# Side-chain edits to a minibinder against a Terrabacteria phosphoesterase

The binder covers the exposed edge of a β-strand on a phosphoesterase from the Terrabacteria group, together with nearby hydrophobic side chains and the loops on either side.

Target sequence: MNILIVSDSHGRYTNLERAIKKVSPIDMLIHLGDYEGDASYIKEIADCPVEMVSGNNDYFTDIPREKFLEIGKYYVMLTHGHRYGVNYGTEQLKEAAVLNGADIVMFGHTHQPLIDLKDDSLAVINPGSITQPRQAGRIPTFILMEIDSKGEAHYTLNYIEDSL

Starting binder, 74 residues: GLKIRLTVSRNSKGKIDYDLLIVSPKGTVKLLVKFEVPPSVNVNVETFPEDGLIKVIITIGVDEFNYDVDPRDN

The binder's first strand pairs with this edge, I4, L6 and V8 forming backbone hydrogen bonds with target Y159, L157 and Y155, respectively. Its fourth strand lies near target Y159 and the loop around G137. Every structure and effect reported here comes from computational prediction, not from measurement. Edited positions always belong to the binder.

## Candidate 1: L2G, I4M and E46F

When L to G at position 2, I to M at position 4 and E to F at position 46 are modeled, the complex is greatly destabilized. Originally, the backbone of loop residue L2 hydrogen-bonds to target E161, I4 rests against target Y159, and E46 grazes target A136. The candidate cannot be placed reliably, so the edits' individual effects are unresolved.

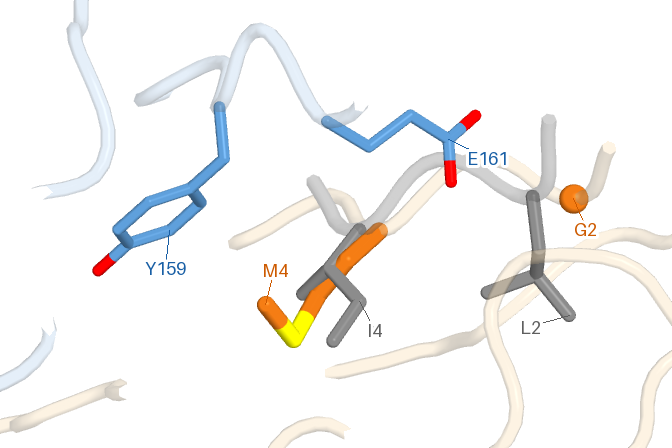
I4M and L2G are shown beside target Y159 and E161, with old side chains gray, new ones orange and target residues blue. Dashes in these pictures mark polar contacts in a single prediction; only those that persist from model to model count as bonds in the text.

## Candidate 2: P39E

Once P is changed to E at position 39, the predicted interaction is undermined. Both residues touch target K118 from a binder loop, but glutamate gains no salt bridge, and binder K3 loses contact with target K22. Repulsion from nearby target D120 may contribute.

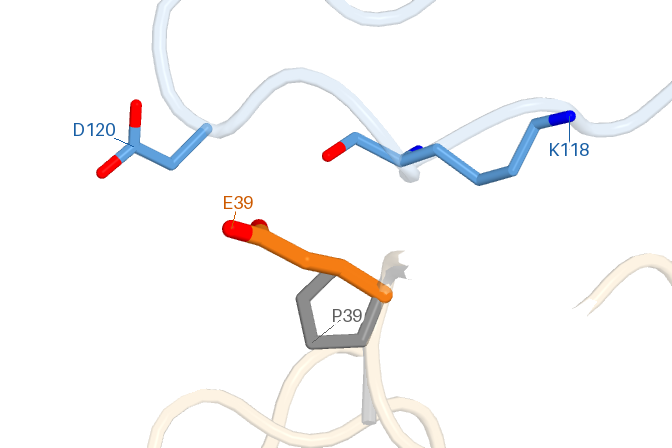
P39E is shown with target K118 and D120.

## Candidate 3: S9T

Following S to T at position 9, the complex shows impaired predicted binding. Either first-strand residue lies against target H154 and hydrogen-bonds to it, so the contacts do not explain the cost of the added methyl group.

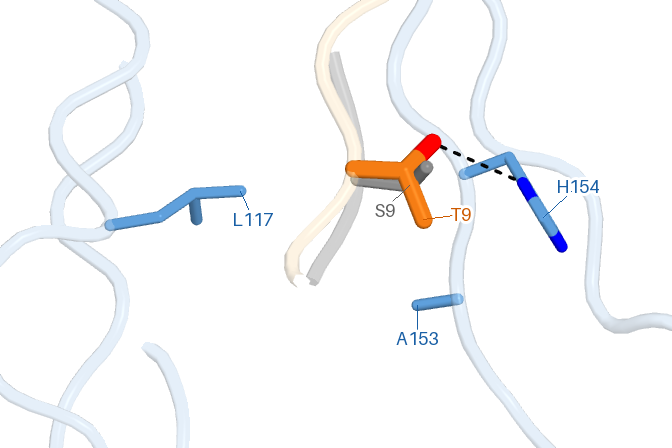
S9T is shown with target L117, A153 and H154.

## Candidate 4: L6M

Predicted binding after L to M at position 6 is on par with that of the starting design. Methionine keeps the backbone bond to target L157 and adds packing there, while binder K3 loses contact with target K22. These small changes may offset each other, and the edit is not kept.

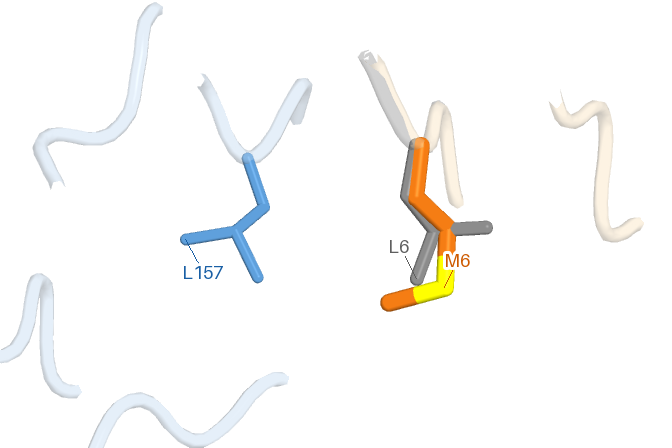
L6M is shown with target L157.

## Candidate 5: T7V, V8F and I16D

Together, T to V at position 7, V to F at position 8 and I to D at position 16 are expected to leave the binder far less able to bind. Beforehand, T7 hydrogen-bonds to target T156, V8 nestles against target I115 and L117, and second-strand I16 meets target L117 and K118. No dependable arrangement emerges afterward. The lost hydroxyl, the bulky ring and the charge beside a hydrophobic patch could each contribute.

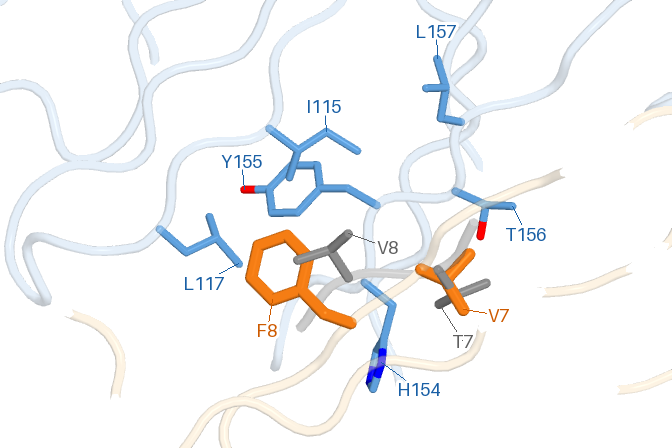
V8F and T7V are laid onto the earlier pose, near target I115, L117, Y155 and T156.

## Candidate 6: E46D

The sequence containing E to D at position 46 is predicted to bind about as tightly as before, and is not retained. Both acidic side chains only brush target A136, which suggests that their length matters little.

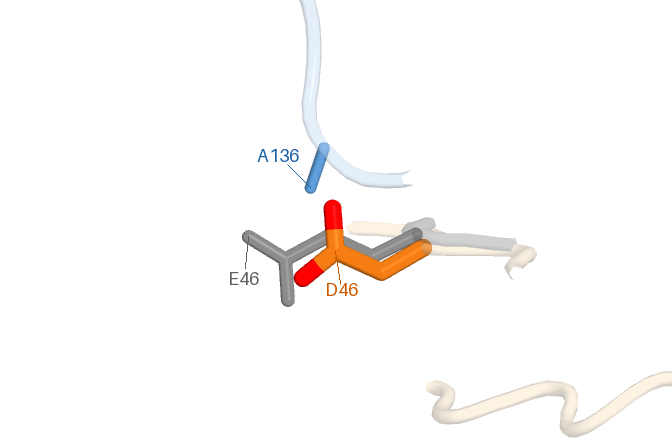
E46D is shown with target A136.

## Candidate 7: I4V, S9P and F48Y

When I to V at position 4, S to P at position 9 and F to Y at position 48 are modeled, the complex is severely destabilized. The binder shifts, and none of these residues keeps a steady contact: previously I4 held target Y159, S9 held H154, and F48 skimmed the G137 loop. Hydrogen bonds to target L157 and T156 also disappear. Proline, which lacks an amide hydrogen and distorts strands, is a plausible cause, though it is not tested alone.

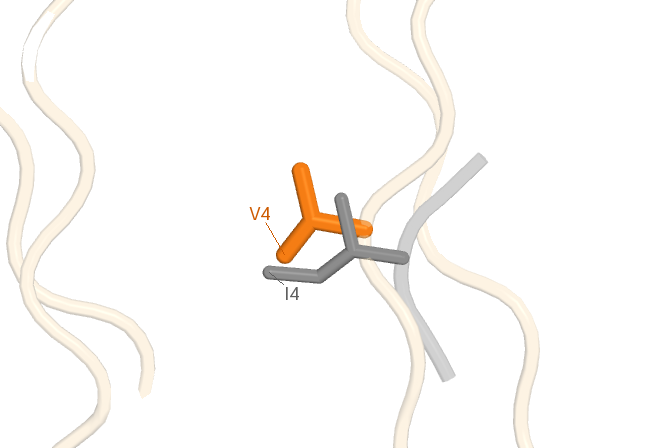
I4V is shown with the old binder laid onto the new pose and no target residue close enough to draw.

## Candidate 8: V8F

Once V to F at position 8 is made alone, the predicted interaction is badly undermined. Valine packs against target I115 and L117 while pairing with Y155, whereas phenylalanine leaves no trustworthy placement. The ring is probably too large, and this edit could suffice to explain candidate 5.

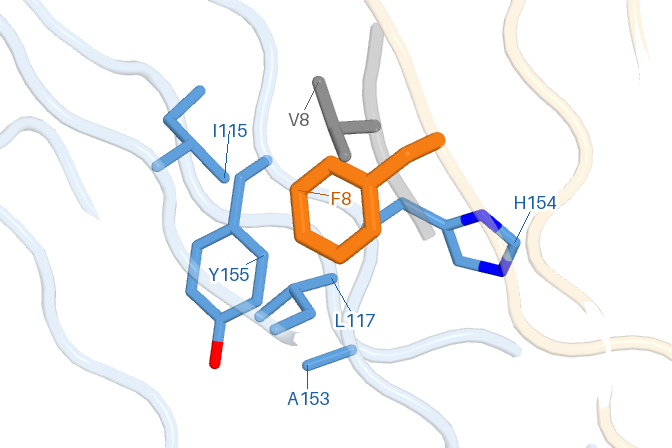
V8F is laid onto the earlier pose, near target I115, L117 and Y155.

## Candidate 9: T47V

Following T to V at position 47, the complex shows greatly improved predicted binding. This fourth-strand position rests on target Y159 before and after. Valine has nearly threonine's shape, with a methyl replacing the hydroxyl, so it probably covers the aromatic ring without the cost of burying a polar group. This candidate replaces the start as the best design so far.

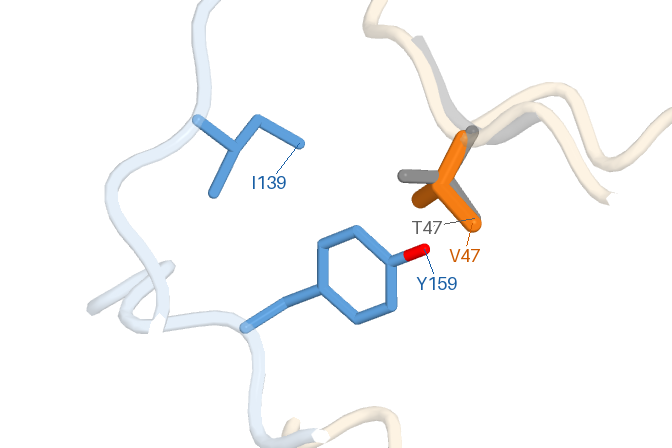
T47V is shown with target I139 and Y159.

## Candidate 10: V47M

Predicted binding after V to M at position 47 is worse than that of the best design so far. Methionine still contacts target Y159, so hydrophobicity alone seems insufficient. Compact, β-branched valine may fit the space and support the strand better than a long, flexible chain.

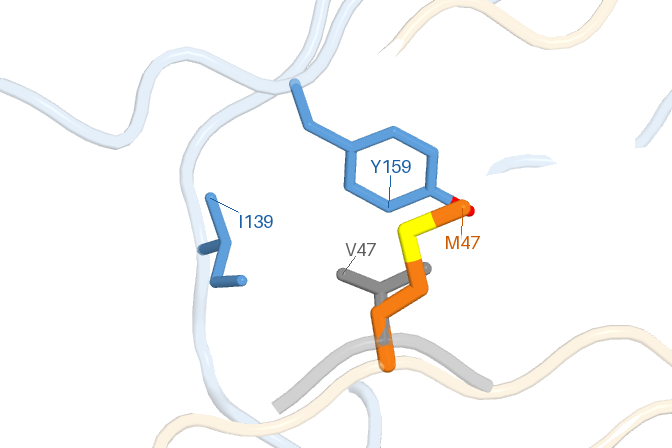
V47M is shown with target I139 and Y159.

## Candidate 11: F48Y

The edit F to Y at position 48 is expected to leave the binder about as able to bind. Tyrosine keeps the contact with target G137 and adds A136, while binder I54 reaches target L164. This extra loop coverage apparently adds little, and F48 stays.

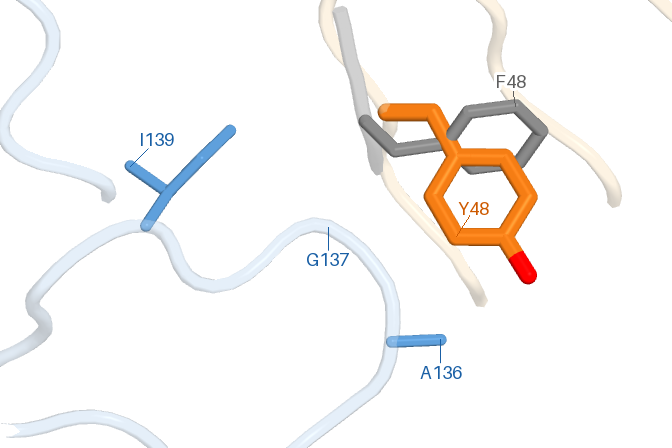
F48Y is shown with target A136, G137 and I139.

## Candidate 12: L6M, V8M and R10K

The sequence containing L to M at position 6, V to M at position 8 and R to K at position 10 is predicted to bind more loosely. Both methionines preserve strand pairing, but M8 loses target L117 while retaining I115. K10 keeps arginine's hydrogen bond to the target L117 backbone, drops that to K118, and gains packing against L117 and a salt bridge with D120. Poorer packing at position 8 may be responsible, although the edits are not separated.

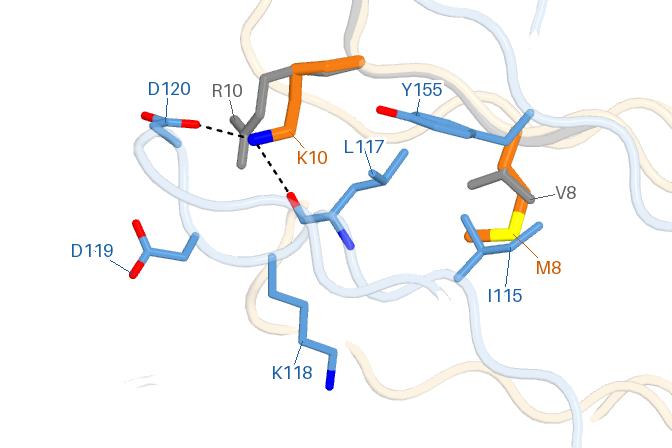
R10K and V8M are shown with target I115, L117, K118, D120 and Y155.

## Candidate 13: I4V

When I to V at position 4 is modeled, the complex is essentially unaffected. Valine preserves both the backbone bond and the packing with target Y159, suggesting that isoleucine's extra carbon is dispensable. The edit is not carried forward.

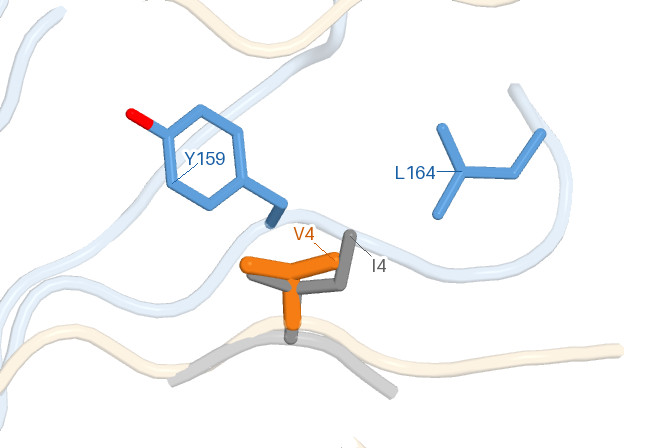
I4V is shown with target Y159 and L164.

## Candidate 14: V45W

Once V is changed to W at position 45, the predicted interaction remains much as in the best design so far. Valine scarcely reaches target Y159 from the fourth strand, whereas tryptophan hydrogen-bonds to it and leans on target L157. The new contacts bring no evident benefit, and V45 stays.

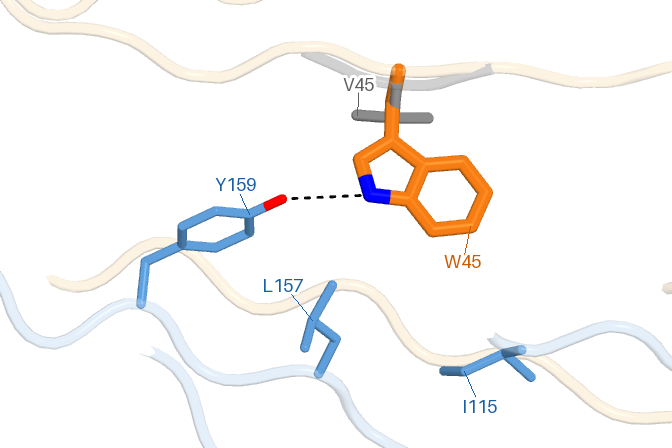
V45W is shown with target I115, L157 and Y159.

## Candidate 15: I4Q, V8I and V45F

Following I to Q at position 4, V to I at position 8 and V to F at position 45, the complex shows impaired predicted binding. Q4 retains its contacts with target Y159 and adds a hydrogen bond to target E161, I8 keeps valine's partners, and F45 makes no lasting contact. The contacts offer no clear explanation, though polarity at position 4 or crowding at position 8 could matter.

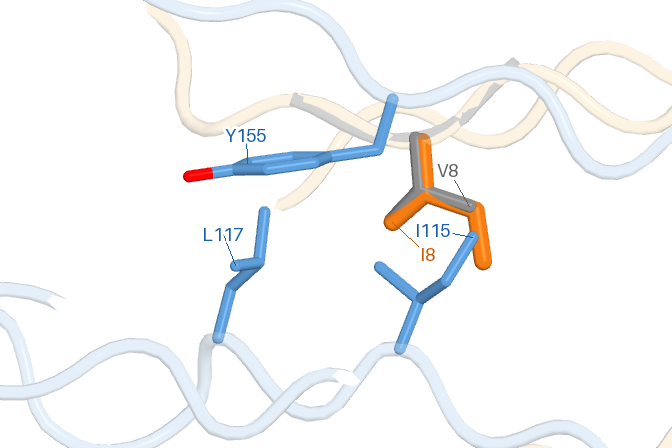
V8I is shown with target I115, L117 and Y155.

## Candidate 16: R10K, P39L and E46N

Predicted binding after R to K at position 10, P to L at position 39 and E to N at position 46 is better than that of the best design so far. K10 again gives up the bond to the target K118 backbone, gaining packing against L117 and a salt bridge with D120. L39 touches target D120 as well as K118, while N46 remains marginal beside target A136. Elsewhere, binder L2, R5 and P71 gain contacts with target E161, N158 and L164, respectively.

Fuller engagement of the target's D120 loop may explain the gain, but no single edit can be credited. All three are carried forward.

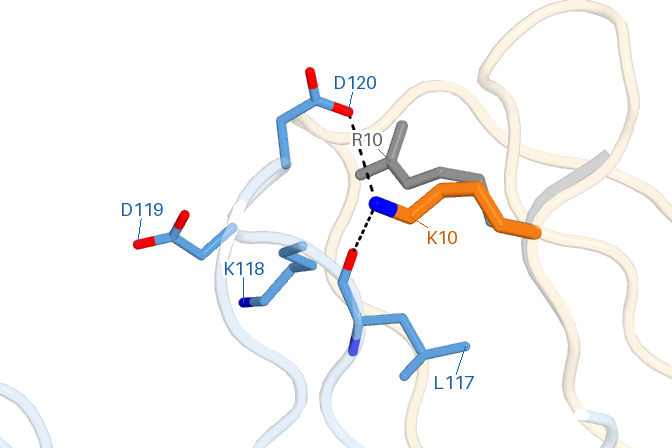
R10K is shown with target L117, K118, D119 and D120.

## Candidate 17: L39P, N46E and P49E

Together, L to P at position 39, N to E at position 46 and P to E at position 49 are expected to leave the binder far less able to bind. The first two restore starting residues, with P39 losing target D120 and E46 settling against target A136. On the fourth strand, E49 abandons proline's packing against target G137 and I139 and meets target E161. Lost nonpolar contact and like-charge repulsion are plausible causes, though the reversions may also contribute.

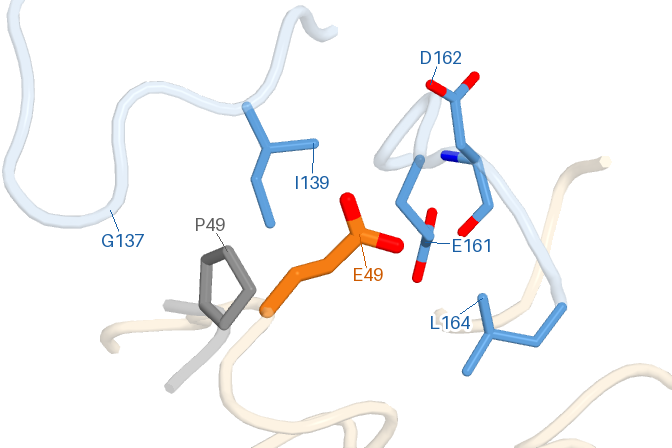
P49E is shown with target G137, I139, E161, D162 and L164.

## The resulting design and the target's preferences

Candidate 16 is the best overall, with far better predicted binding than the start and a confidently modeled interface. It carries R10K, P39L, E46N and T47V.

Final sequence: GLKIRLTVSKNSKGKIDYDLLIVSPKGTVKLLVKFEVPLSVNVNVNVFPEDGLIKVIITIGVDEFNYDVDPRDN

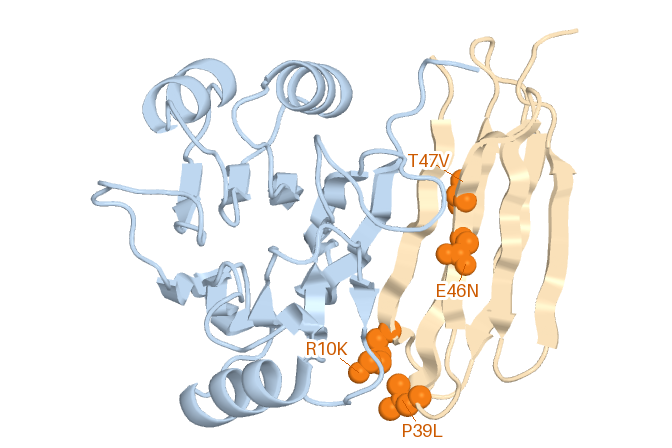
The whole final complex is shown with the target pale blue, the binder pale orange and side chains that differ from the start as orange spheres.

The predictions favor a regular first strand, with binder positions 4, 6 and 8 paired to target Y159, L157 and Y155. Compact hydrophobic side chains suit the adjoining surface: valine at 47 and isoleucine or valine at 4 against target Y159, and valine at 8 against target I115 and L117. Serine is preferred at 9. Lysine at 10 and leucine at 39, both facing target D120, are favored as a set with asparagine at 46.

The predictions disfavor phenylalanine at 8, threonine at 9, glutamate at 39, and threonine or methionine at 47. Proline at 9 and glutamate at 49 are suspect, though only from combined edits. Extra contacts from positions 6, 45 and 48 bring little, so predicted binding appears to depend more on the fit of a few side chains than on covering more surface.